# Designing a minibinder for an SCP2 domain-containing protein

The target is an SCP2 domain-containing protein from Methylocystaceae.

Target sequence: MPTVRDVLDRAAQMIDTHRDKASSLGARYKFVLKGDGACTFVLNLTADDPGVREGESEADCTIRVAAADFVRMAEGEVDSRDLFFAGKLKVDGDMGLALKLKKMIASA

Starting binder: QLSGFELRRDGLVVYIKLRDNGRVVVAIEDERDDNPQAVEAPASHFREIRDFLERLARRTELSPAEVKREVKRFLRERFGVDFN

This is the structural model for those sequences.
Amino acid sequence: MPTVRDVLDRAAQMIDTHRDKASSLGARYKFVLKGDGACTFVLNLTADDPGVREGESEADCTIRVAAADFVRMAEGEVDSRDLFFAGKLKVDGDMGLALKLKKMIASA
Amino acid sequence: QLSGFELRRDGLVVYIKLRDNGRVVVAIEDERDDNPQAVEAPASHFREIRDFLERLARRTELSPAEVKREVKRFLRERFGVDFN
């Protein structure tokens, strides 16, 4: 299984490779990963310095989920909707922004 | 499914979930549409919206577009809630 770091490196590369598409979301997404492998990072999907930044910087949408489930989700092994229904993935802020990110990832 | 319900119709998913924060989310995800939508409502609306979605799911003659239209009309007319 990939690590959280492996997933973040891949996300950073995907953002660099598809800058126009990634920045079209116009939002910052904070992920608060819990449990073994815990960390916090922000996906900046705006036209202003898009990328992945570790830390607690400002975001429009915050997603809280166990680190292990985050990796499974990124690998396509679990559907984020199933995690959401089970209460294992929580969204603070605009749920529509979270769904737009999901849609963009699914179309890549 | 005491805290949620999903209606599926040919690449459309409409769902409701009562969240831990006491708010209800109603969401529309459509494979044909790049703009998924969600709205929030108070927990007091959960049962009525869920029951509506359950009844709507049984109308198998409705197309995905018709299902979306009925969901949006119901929320606007009954609760004053609009999707963006």

All structures and binding outcomes here are computational predictions, and none has been measured.

## The second strand and the target's F84

What does the swap R19E do on the binder's second strand? It is predicted to strengthen binding. R19 rests against the target's F84 and hydrogen-bonds to the backbone of target V91. E19 keeps only the F84 contact, while the binder's R23 now bonds to the target backbone at V91 and G93. Removing one arginine may make room for the other. This design becomes the baseline, the best so far, on which further swaps are made.

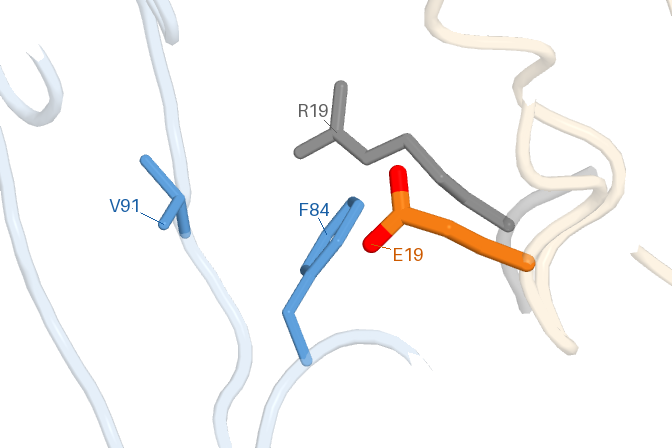
R19E beside target F84 and V91, with the old side chain gray, the new one orange and target residues blue. Here and below, any dashes link polar atoms that lie close in one sampled model; the description keeps to bonds found in a majority of the models.

How do Y15W and A38V fare together? Computed binding goes up. Like the tyrosine, W15 touches target R81, F84 and F85, but its larger ring also reaches M95 and L99. On the fourth strand, V38 adds target G96 to alanine's contact with M95. The wider nonpolar coverage plausibly outweighs binder V25 leaving target F84 and binder P36 leaving target K103, though this trial cannot divide the credit. Both swaps are kept.

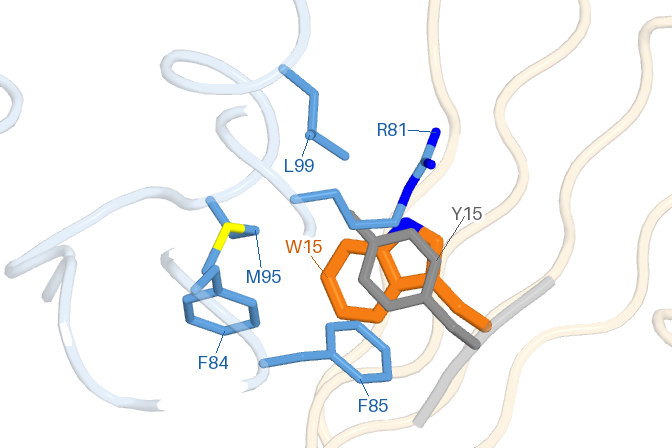
Y15W with target R81, F84, F85, M95 and L99.

What happens with W15F plus A41V? The pair underperforms in silico and is dropped. F15 holds target F84, F85 and L99 but loses R81 and M95. Binder V25 also loses target M95, and binder V38 loses target G96. Position 41 has no consistent target contact either way, so the smaller ring is the likelier cause.

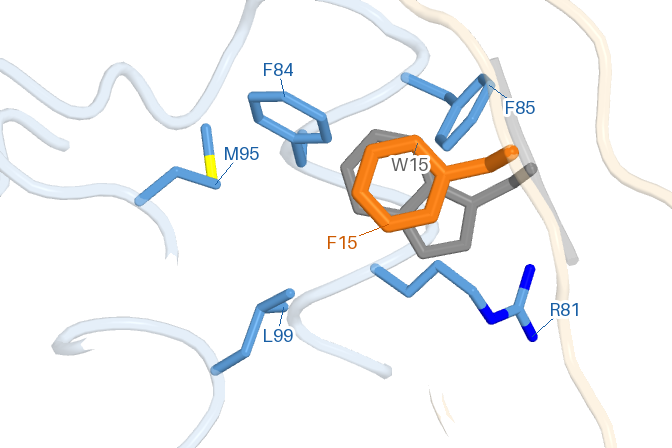
W15F with target R81, F84, F85, M95 and L99.

## Around the target's R81, K103 and F85

How does V13L, on the second strand, compare with the baseline? It comes out behind in the prediction, so valine stays. Both side chains lie against target R81, and the contacts do not explain the difference.

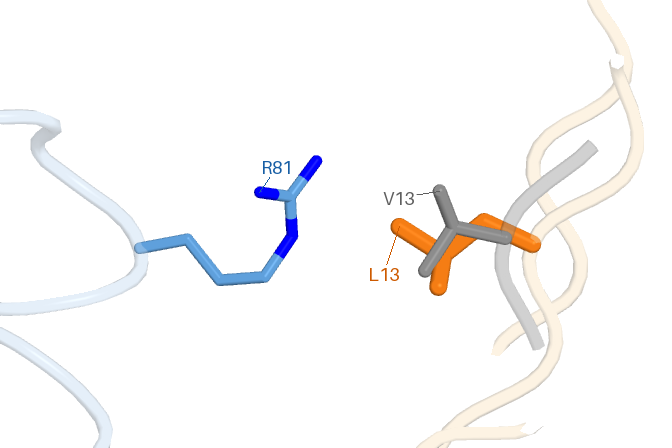
V13L beside target R81.

What does D33E do in the loop after the binder's third strand? Computed binding is essentially unchanged, and D33 stays. Either residue hydrogen-bonds to target K103 through its own backbone, which probably makes side-chain length unimportant.

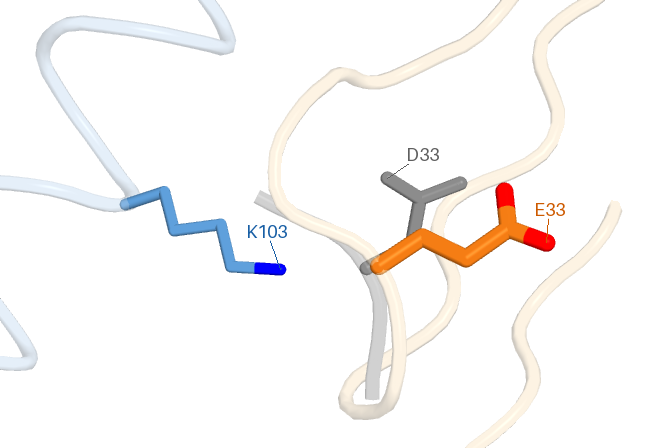
D33E beside target K103.

What follows from combining F5M on the first strand with I16W on the second? Computed binding falls steeply, and neither is kept. Both positions only graze target F85, before and after. Elsewhere, hydrogen bonds to the target backbone disappear, from binder K17 to F85 and from binder R23 to V91 and G93. One or both swaps may disturb the sheet that positions these side chains.

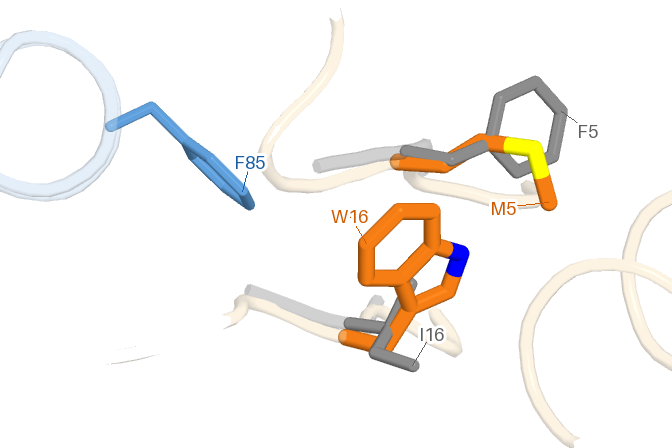
F5M and I16W near target F85.

## The target's hydrophobic patch

How does W15Y, a return to the starting residue, perform with V38 still present? It is predicted to weaken binding greatly, so W15 stays. Tyrosine retains target R81, F84 and F85 but loses M95 and L99, although binder V38 picks up the L99 contact. This trial isolates position 15 and suggests that tryptophan's value lies in spanning the patch from the target's phenylalanines to its methionine.

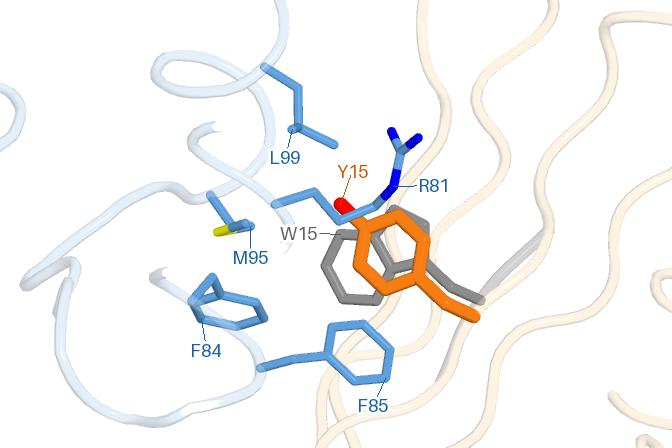
W15Y with target R81, F84, F85, M95 and L99.

What is the effect of E19Y? The design falls far behind in the prediction, and E19 stays. Both residues touch target F84. However, binder D20 loses its salt bridge to target K90 and binder V25 leaves target M95, while binder D34 gains a salt bridge to target K103. Since arginine also trails glutamate here, the position may suit a smaller or negatively charged side chain.

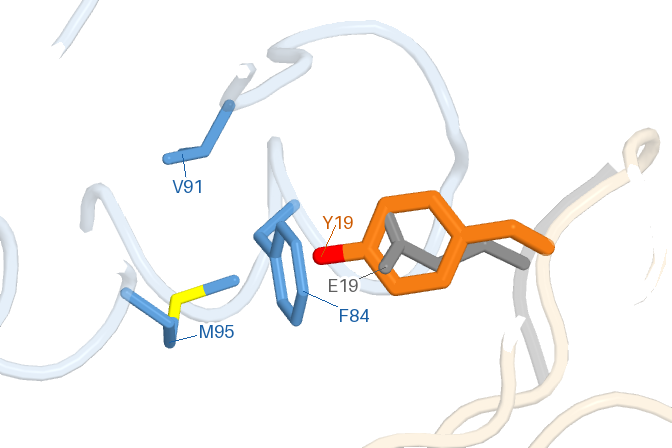
E19Y with target F84, V91 and M95.

## The charged rim

What does the charge reversal E6R do on the first strand? It outperforms the baseline in silico. E6, salt-bridged to target R81 in the starting design, hardly reaches it by this stage. R6 lies along target R81 and F85 and forms a salt bridge with target D82, and the backbone of binder E31 regains a hydrogen bond to target K103. Arginine seems to fit because its long stem can pack while its tip finds an opposite charge. R6 joins the baseline.

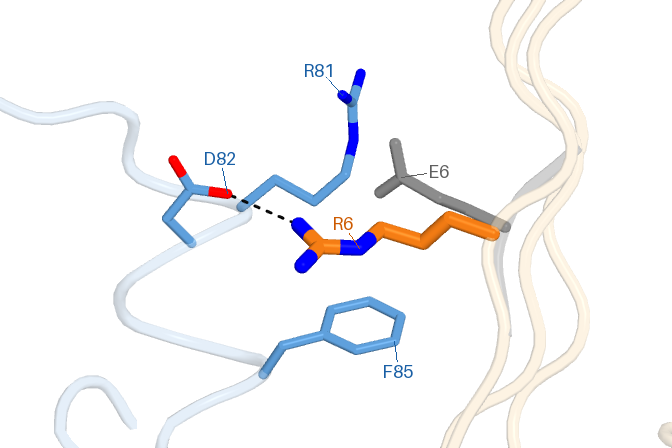
E6R with target R81, D82 and F85.

How does the loop respond to E31P? Predicted binding holds about level, and E31 stays. The backbone hydrogen bond to target K103 survives, presumably because proline still offers a carbonyl oxygen despite lacking an amide hydrogen.

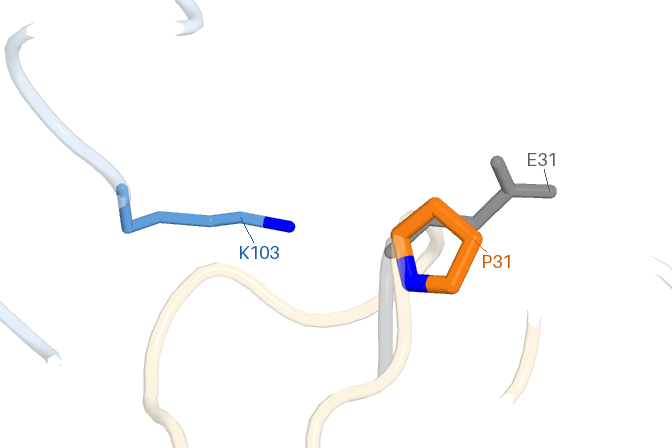
E31P beside target K103.

## The second and third strands and the adjoining loop

What does R23P do on the third strand? Computed binding goes down, and the swap is dropped. Arginine donates hydrogen bonds to the target backbone at V91 and G93, whereas proline has no lasting contact with the target. Binder K17 also loses its bond to target F85, suggesting that these polar contacts support one another.

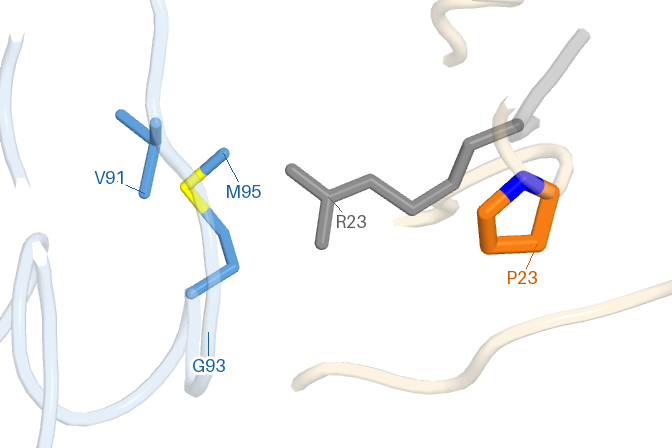
R23P with target V91, G93 and M95.

How does the combination of W15I and R23V fare? It underperforms severely in silico, and neither is kept. The binder cannot be placed reliably on the target, so no new contacts can be read. In the baseline, W15 covers target F84, F85, M95 and L99, and R23 bonds to target V91 and G93. Replacing both may remove too much anchoring, though their shares cannot be separated.

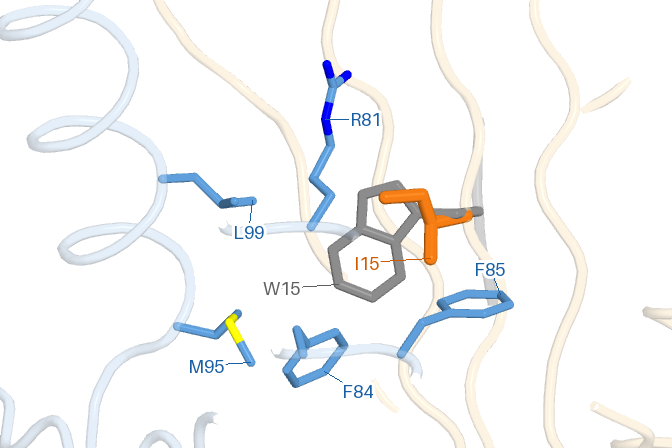
W15I with target R81, F84, F85, M95 and L99.

What comes of the loop swap P36I? It is predicted to weaken binding, so P36 stays. Isoleucine keeps proline's contacts with target L99 and K100 and adds K103. Binder D34 gains a salt bridge and a backbone hydrogen bond to that same K103, but binder D30, E31 and D33 all lose their backbone bonds to it. Proline's rigidity may hold the loop in a shape that cradles the lysine.

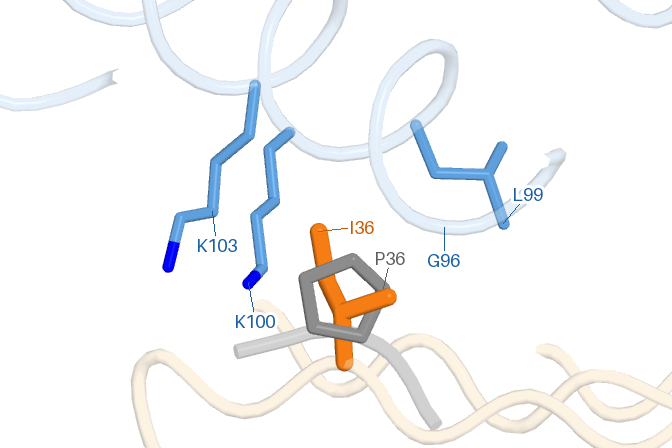
P36I with target G96, L99, K100 and K103.

How does K17Y change things on the second strand? Computed binding drops sharply, and K17 stays. Tyrosine still lies against target F84 and F85 but lacks lysine's hydrogen bond to the F85 backbone. Binder L2 gains target F84, while binder E19 loses it. Binder R6 also stops packing against target R81, and binder D20 loses its salt bridge to target K90. An aromatic ring apparently cannot replace a flexible stem with a hydrogen-bonding tip.

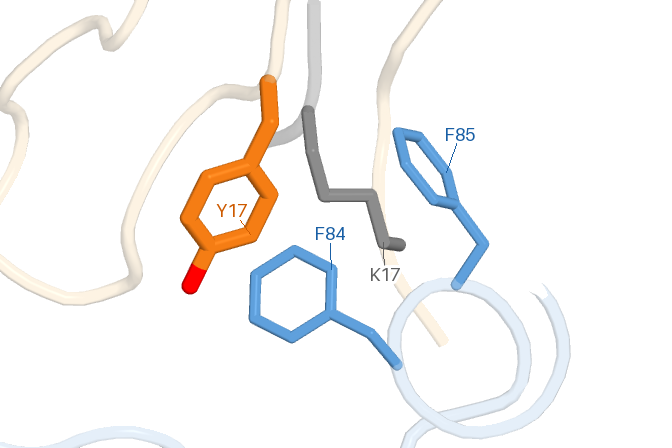
K17Y beside target F84 and F85.

Where does R23H leave the design? It comes out behind in the prediction and is dropped. Histidine can donate hydrogen bonds, yet it loses those to target V91 and G93 and settles on no other partner. Binder K17 again loses its bond to target F85. Arginine's reach, and perhaps its charge, appear to matter.

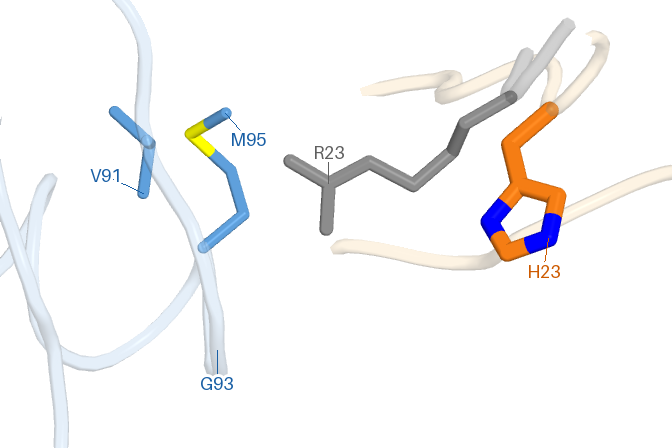
R23H with target V91, G93 and M95.

What happens when R23Y is paired with the loop swap R32D? Predicted binding is much weaker, and neither is kept. Y23 gives up arginine's bonds to target V91 and G93, and D32 loses a faint contact with target K103. Binder K17 loses its hydrogen bond to target F85, and binder V25 and V38 part from target M95 and G96, respectively. The pattern partly echoes R23P and R23H, but R32D may contribute.

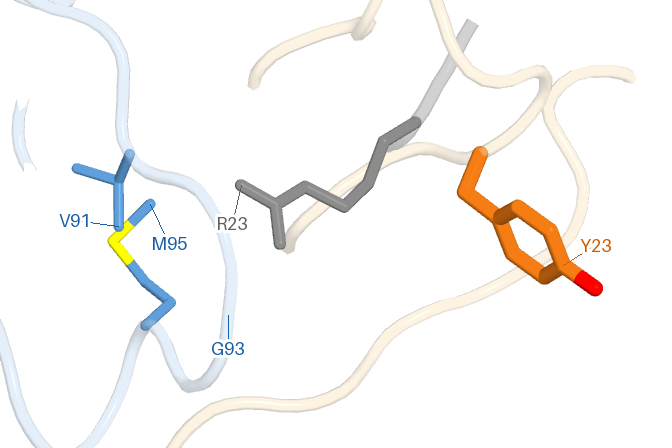
R23Y with target V91, G93 and M95.

## The whole interface

The best design carries E6R, Y15W, R19E and A38V, and it comes out far ahead of the start in the prediction, with a confidently modelled interface.

Final binder: QLSGFRLRRDGLVVWIKLEDNGRVVVAIEDERDDNPQVVEAPASHFREIRDFLERLARRTELSPAEVKREVKRFLRERFGVDFN

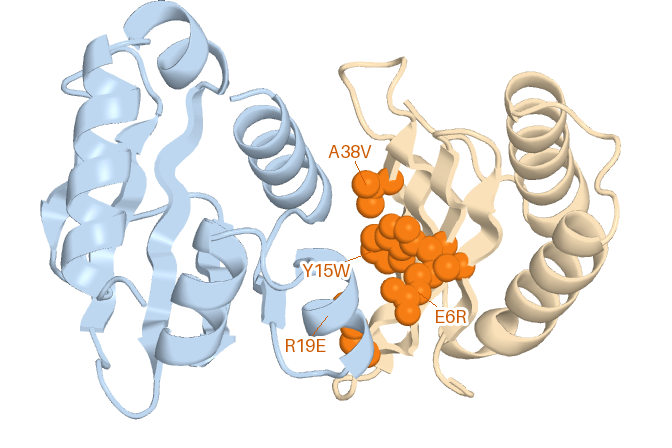
The final complex, with the target pale blue, the binder pale orange and the side chains changed by E6R, Y15W, R19E and A38V as orange spheres.

The predictions favor a binder that covers the target's F84, F85, M95 and L99 with tryptophan at position 15, alongside valines at 25 and 38 that touch M95. Around this patch they favor long, basic binder side chains: R6 for target D82, K17 for the backbone of target F85, and R23 for the backbone of target V91 and G93. Glutamate is the preferred residue of those tried at binder position 19. Binder D20 pairs with target K90, and binder E29 with target R81 and K102, though neither is varied. The binder's loop holds target K103 through its backbone, tolerating D33E and E31P but preferring proline at 36.

The predictions argue against smaller side chains at binder position 15, leucine at 13, tyrosine at 17 or 19, and the F5M and I16W pair. They also disfavor every replacement tried for R23, so its hydrogen bonds to the target's backbone are worth preserving.